# Substitutions in a minibinder against a YmaF-like protein

The target is a YmaF-like protein from Eubacteriales.

Target sequence: MGYRDRGYYPRPYPEEQRHVHEIQGSVKTAGAHPHEHRFCTVSGEAIPYGSNDHVHDVIFRTDYHGEHYHEFKGKTGCMVRVGDRHVHYLESITSIDDGHKHRFECATLIENPTGEGHY

Starting binder: QRLEERIRRVLRRMRRFLRSGRWEFIRRRGNVYRFRDINTGYTADAVPEGKYLDATIFDKNNRPIMMTLAFLPQ

Modelled complex:
């Protein structure tokens, strides 16, 4: 008996907890003059999805490259558990601005990493 | 909970990205809430609109460095 089974026991329904995720990332290179953008945002609250799972709404604007930026509005994937915490994966495309769009992929940070909603 | 505190929490959650520290509420003029980060000298003009926050971050020389759009959770 050399181990404990910890990774497969789900915590009670995170979708019933008020929580958000910080999200930051970079878009993939695109444009006639190849470039990237960075973004940082805060998700919406958990939205129940199926049995014992949830997603989050996401909205952001990227930083500028020259005089343009891009926008995104959509939803994360379902939760990805990491021990007793979780993250969400998101893969999508930005708005078309300055004649192009960018693909991107990211994971959120863990839920409420600063503890601000737990005091 | 006061609206400026909800806004402060959004700004605080971006601190790793902005390398900011602690945002303090300065004043409200109309629907614009102004904050200042003690660590960087950055300021923010934040406008809550329903469930969203639209904020512009300025560096210490009052130049805009970011226009953020985020959810404004309870």
């Amino acid at each position: 008996m050399g181990y404990r089974d910890r990774g497969y026991y789900p915590r009670p329904y995170p979708e019933e907890q008020r929580h958000v995720h910080e999200i930051q990332g970079s878009v993939k290179t695109a444009g006639a003059h190849p470039h990237e953008h960075r973004f940082c945002t805060v998700s919406g609250e958990a939205i129940p999805y199926g049995s014992n799972d949830h997603v989050h709404d996401v909205i952001f604007r990227t930083d500028y490259h020259g005089e343009h930026y891009h926008e995104f509005k959509g939803k994360t994937g379902c939760m990805v558990r990491v021990g007793d915490r979780h993250v969400h994966y998101l893969e999508s495309i930005t708005s078309i601005d300055d004649g192009h769009k960018h693909r991107f992929e990211c994971a959120t940070l863990i839920e409420n990493p600063t503890g601000e909603g737990h005091y | 909970q006061r609206l400026e505190e909800r806004i402060r929490r959004v700004l605080r959650r971006m601190r790793r990205f902005l390398r900011s520290g602690r945002w303090e509420f300065i004043r409200r003029r109309g629907n614009v809430y102004r904050f200042r980060d003690i660590n960087t000298g950055y300021t923010a003009d934040a406008v809550p609109e329903g469930k969203y926050l639209d904020a512009t971050i300025f560096d210490k020389n009052n130049r805009p460095i970011m226009m953020t759009l985020a959810f404004l959770p309870q």

All complexes described here are computer models, and every binding outcome is a prediction drawn from them rather than a measurement.

## The binder's fifth strand and its neighbors

The first variant is Leu69→Met. In the binder's fifth strand, Leu69 makes a backbone hydrogen bond to target Thr41 and rests against target Ile59 and Arg61. The substitution is predicted to leave binding essentially unchanged. Methionine keeps the same contacts, probably because one flexible hydrophobic side chain can stand in for another here. The starting design remains the parent sequence, the best so far and the one on which the next variant is built.

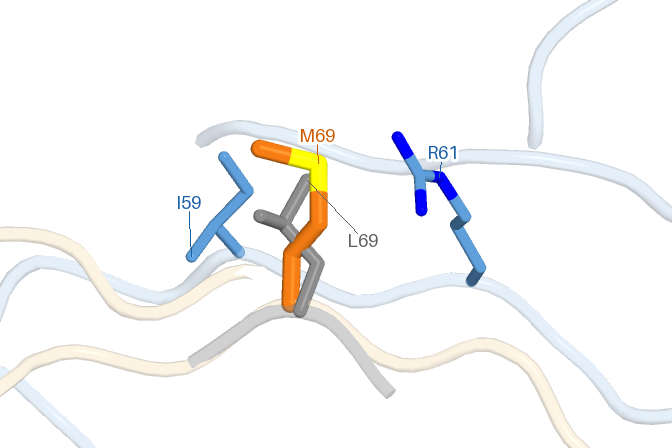
Leu69→Met beside target Ile59 and Arg61, with the old side chain in gray, the new one in orange and target residues in blue. Dashes in these pictures mark polar contacts in a single prediction; the text follows the consensus of the predictions, so the two can differ.

Next, Met14→Glu + Leu69→His changes that same leucine along with a methionine in the binder's first helix that lies against target Cys40 and Thr41. The predicted result is a much worse binder, with no reliable placement on the target. Both substitutions put polar groups where hydrophobic side chains were packed, and burying a glutamate is usually costly, but either could be responsible.

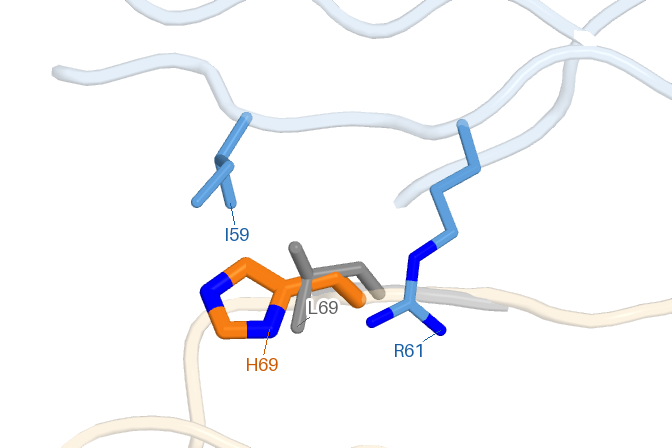
Leu69→His, overlaid on the parent's pose, with target Ile59 and Arg61.

Phe71→Leu alters a fifth-strand residue that pairs its backbone with target Val42 and contacts target Ser43, Gly44, Asp57, Val58 and Ile59. This change decreases the binder's predicted affinity. The model gives no dependable pose, so the new contacts are unknown. Leucine may cover this patch less well than the flat ring, and hydrophobicity alone is evidently not enough.

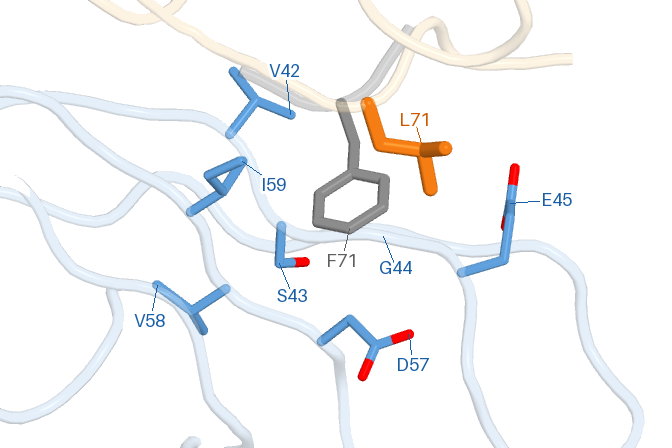
Phe71→Leu, overlaid on the parent's pose, near target Val42, Ser43, Gly44, Asp57 and Ile59.

The following variant, Ala70→Pro, concerns a binder residue that only grazes target Thr41, Val42 and Ile59. Modeled binding worsens sharply, and the binder's position becomes uncertain. Proline lacks a backbone NH and restricts the chain's geometry, so it probably distorts the strand between residues 69 and 71, both of which hydrogen-bond to the target.

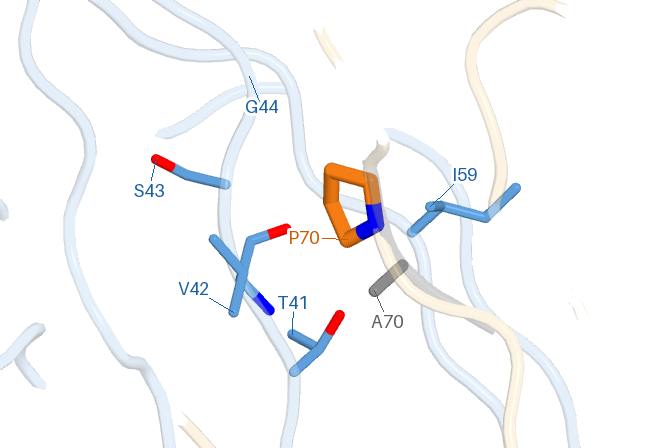
Ala70→Pro, overlaid on the parent's pose, near target Thr41, Val42 and Ile59.

Phe71→Glu returns to the ring that spans target Ser43, Gly44 and Asp57 through Ile59. Compared with the parent sequence, it produces looser predicted binding. No trustworthy complex emerges, but a plausible explanation is that the new negative charge sits uncomfortably close to target Asp57.

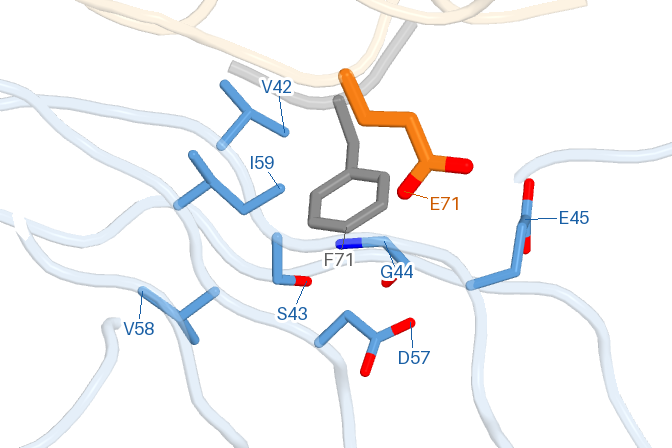
Phe71→Glu with target Val42, Ser43, Gly44, Asp57 and Ile59.

In Tyr52→Asp + Gln74→Pro, the binder's tyrosine belongs to the fourth strand and leans on target Ile59, while the terminal glutamine just brushes target Arg18 and Glu45. The pair is predicted to weaken binding, and the pose is unresolved. Losing the aromatic cover over Ile59 seems the likelier cause, although the two substitutions are not tested separately. The starting design is still the parent sequence.

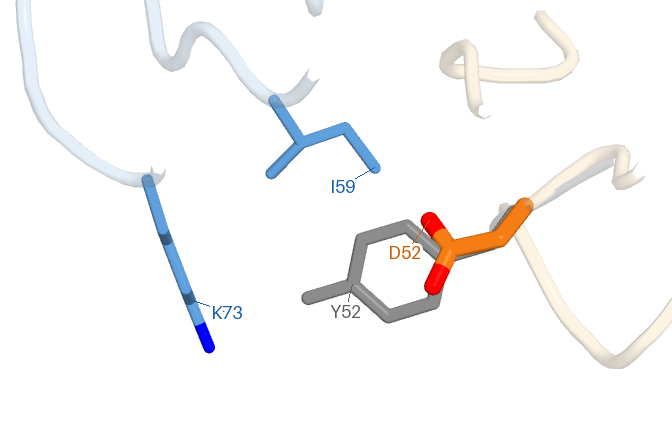
Tyr52→Asp with target Ile59 and Lys73.

Met67→Thr + Phe71→Asn replaces two fifth-strand residues: the methionine that touches target Tyr69, and the phenylalanine beside target Val42 and Asp57. The models indicate a better binder. Thr67 hydrogen-bonds to target Arg61 and contacts target Tyr64. Asn71 retains the backbone pairing with Val42 and the contacts with Ser43 and Gly44, and adds hydrogen bonds to the backbones of Val42 and Asp57. Elsewhere, binder Lys51 gains a salt bridge to Asp57, while binder Met66 loses its packing against target Cys40.

Short, neutral polar side chains appear to suit these sites by satisfying nearby hydrogen-bonding groups, though the gain cannot be assigned to either alone. This variant becomes the parent sequence.

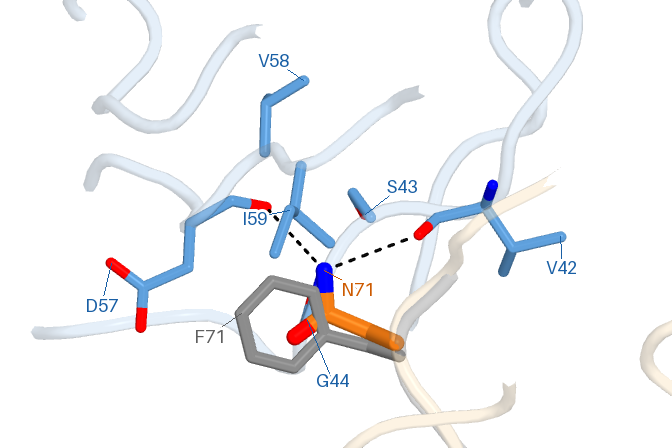
Phe71→Asn among target Val42, Ser43, Gly44, Asp57, Val58 and Ile59.

Asn71→Gln lengthens by one methylene the side chain that now reaches the backbones of target Val42 and Asp57. The change greatly decreases predicted affinity and leaves no credible pose. Since the amide group is the same, geometry is the likely explanation: the longer side chain may overshoot the backbone atoms that asparagine meets.

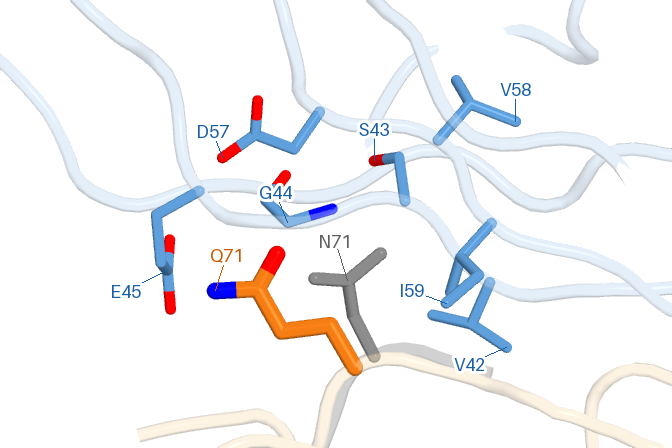
Asn71→Gln, overlaid on the parent's pose, near target Val42, Gly44 and Asp57.

## The terminal loop and the helix face

With Pro73→Met, the residue in question lies in the binder's terminal loop, against target Val20 and Glu45. Computed binding worsens greatly, and the model cannot place the binder with confidence. Proline's compact, rigid ring may hold the end of the chain in a shape that a long, flexible methionine cannot maintain.

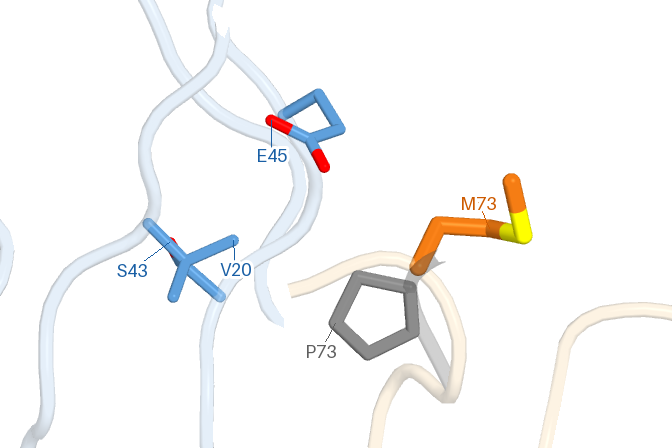
Pro73→Met, overlaid on the parent's pose, with target Val20, Ser43 and Glu45.

Phe17→Val + Met66→Ser shrinks two binder side chains. Phe17 extends from the helix onto target Arg38, Phe39 and Cys40, whereas Met66, in the fifth strand, has only slight contact with Cys40. Relative to the parent sequence, the pair produces far looser predicted binding, without a settled pose. Valine probably leaves much of the ring's footprint empty, but the serine may also contribute.

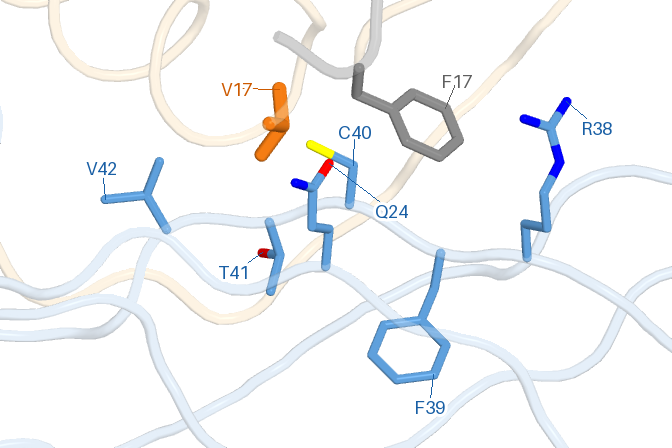
Phe17→Val, overlaid on the parent's pose, near target Arg38, Phe39 and Cys40.

Arg13→Lys + Asp54→Pro involves two charged binder residues. Arg13, in the helix, lies across target Val20, Glu22 and Val42 and forms a salt bridge with target Glu116. Asp54, in the fourth strand, forms one with target Arg61. Together the substitutions are predicted to weaken binding severely, and the arrangement of the complex is uncertain. Lysine keeps the charge but lacks arginine's broad, flat tip, while proline removes a salt bridge and may disrupt its strand. Either could explain the loss, and neither is carried forward.

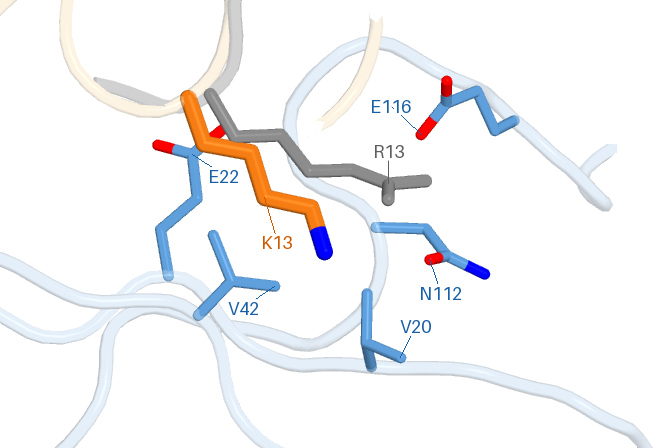
Arg13→Lys, overlaid on the parent's pose, with target Val20, Glu22, Val42 and Glu116.

## The strand beside target Arg61

Leu69→Met now appears in the parent sequence carrying Thr67 and Asn71, where the leucine contacts target Ile59, Phe60 and Arg61 and makes its backbone hydrogen bond to Thr41. The prediction is a better binder. Met69 keeps that bond and the packing on Ile59 and Arg61, but no longer touches Phe60, so the contacts do not explain the gain. Because the same substitution was neutral earlier, its value seems to depend on its neighbors. Met69 joins the parent sequence.

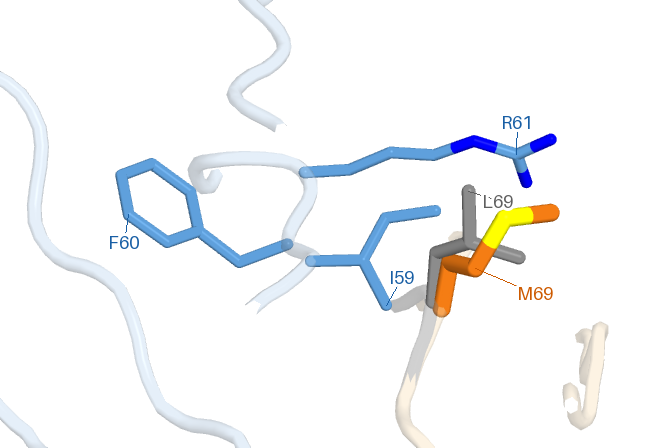
Leu69→Met with target Ile59, Phe60 and Arg61.

Met66→Tyr changes a binder residue that at this stage only skims target Tyr64. It greatly increases predicted affinity. Tyr66 hydrogen-bonds to the backbones of target Cys40 and Arg61 and settles against target Thr62 and Asp63. Binder Thr68 also gains hydrogen bonds to those same two backbones, and binder Pro73 makes contact with target Glu45, while binder Thr67 loses a contact with target Tyr69.

Tyrosine combines a rigid packing surface with a hydrogen-bonding hydroxyl, which probably lets it fill an underused site and seat the adjoining strand more closely. This variant is the new parent sequence.

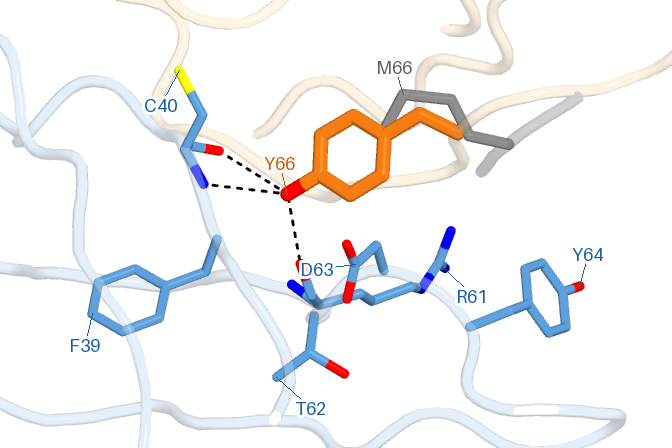
Met66→Tyr among target Cys40, Arg61, Thr62 and Asp63.

In Met14→Leu + Thr67→Met, the binder's helix methionine rests on target Cys40, and its threonine hydrogen-bonds to target Arg61 and touches Tyr64. Predicted binding worsens substantially. Leu14 contacts target Cys40, Thr41 and Val42, while Met67 exchanges the threonine's interactions for packing on target Tyr69. Binder Tyr66 also loses touch with Thr62, and binder Thr68 loses its bond to the Arg61 backbone. Erosion of the network around Arg61 is a reasonable explanation, although an effect of Leu14 cannot be excluded.

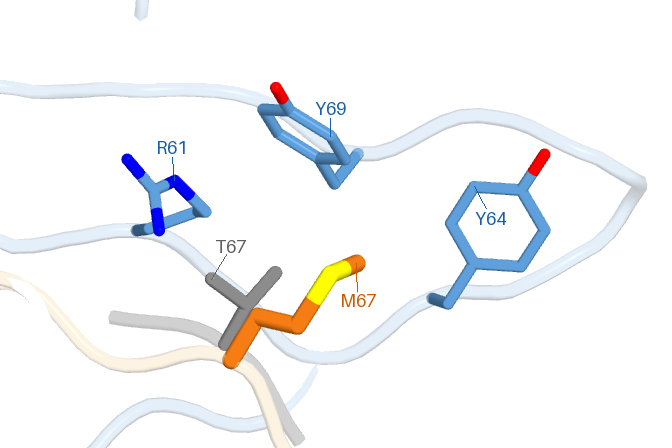
Thr67→Met with target Arg61, Tyr64 and Tyr69.

## The helix beside target Arg38 and Cys40

Arg15→Lys + Arg16→Tyr alters adjacent helix residues of the binder. Arg15 forms a salt bridge with target Glu22, and Arg16 makes only glancing contact with target Gln24. Against the parent sequence, the variant shows much looser modeled binding.

Lys15 preserves the salt bridge, and Tyr16 hydrogen-bonds to target Arg38 and Asp63 while packing against them and Cys40. Binder Val10 and Met14 gain contacts with target Val42 and Thr41, respectively, and binder Tyr52 switches from packing on target Lys73 to hydrogen-bonding with it. However, binder Phe17 loses contact with Cys40, and binder Thr67 loses its bond to Arg61. The added interactions may come at the expense of more valuable ones, though the pair's individual effects are unknown.

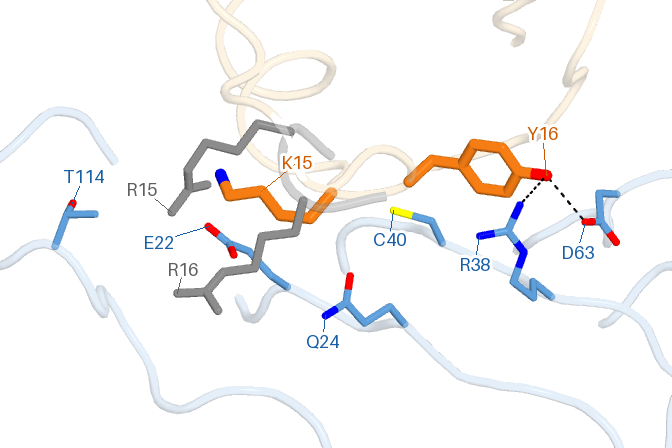
Arg15→Lys + Arg16→Tyr near target Glu22, Gln24, Arg38, Cys40 and Asp63.

Phe17→Ile replaces the binder ring that covers target Arg38, Phe39 and Cys40. The substitution is predicted to weaken binding greatly. Ile17 still touches Phe39 and Cys40 but no longer reaches Arg38. Binder Met14 gains contact with target Thr41, while binder Thr68 loses its bond to the Cys40 backbone. Consistent with the earlier variant containing Val17, a smaller, branched side chain seems a poor replacement for the ring.

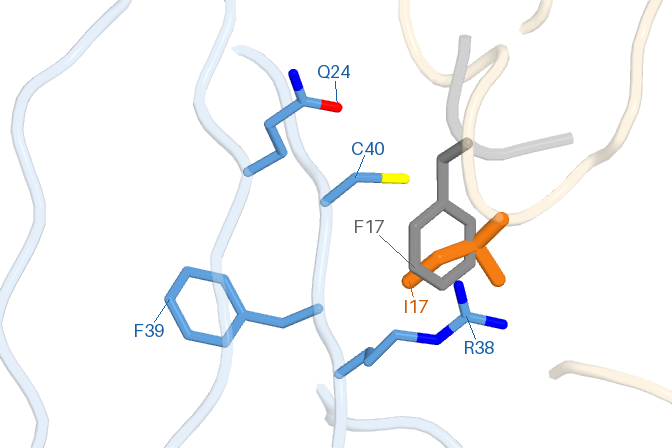
Phe17→Ile with target Gln24, Arg38, Phe39 and Cys40.

## What the target asks of a binder

The best design carries Met66→Tyr + Met67→Thr + Leu69→Met + Phe71→Asn. It is predicted to bind far better than the starting design, and its interface is modeled with confidence.

Final binder: QRLEERIRRVLRRMRRFLRSGRWEFIRRRGNVYRFRDINTGYTADAVPEGKYLDATIFDKNNRPIYTTMANLPQ

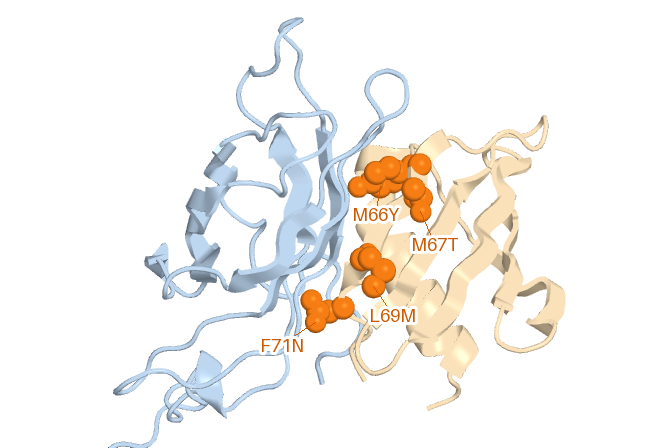
The final complex, with the target in pale blue, the binder in pale orange and side chains that differ from the start as orange spheres.

The predictions favor a binder whose fifth strand hydrogen-bonds extensively to the target's backbone. On the binder, that means tyrosine at 66 and threonine at 68, both engaging target Cys40 and Arg61, with a small polar threonine at 67 also bonding to Arg61. In this setting, position 69 prefers a flexible, hydrophobic methionine over target Ile59. Position 71 suits asparagine, whose short, neutral amide reaches the backbones of target Val42 and Asp57.

Around the strand, the models favor retaining binder Phe17 on target Arg38 through Cys40, and binder Pro73 against target Val20 and Glu45. Binder Arg13, Met14 and Tyr52 supply further packing, although they are changed only in pairs. Salt bridges from binder Arg12, Arg15, Lys51 and Asp54 to target Glu116, Glu22, Asp57 and Arg61, respectively, complete the modeled interface.

The predictions argue against proline within the contacting strand, leucine or a longer amide or acid at 71, smaller branched residues at 17 and methionine at 73. They also discourage new contacts that come at the cost of the hydrogen bonds around target Cys40 and Arg61.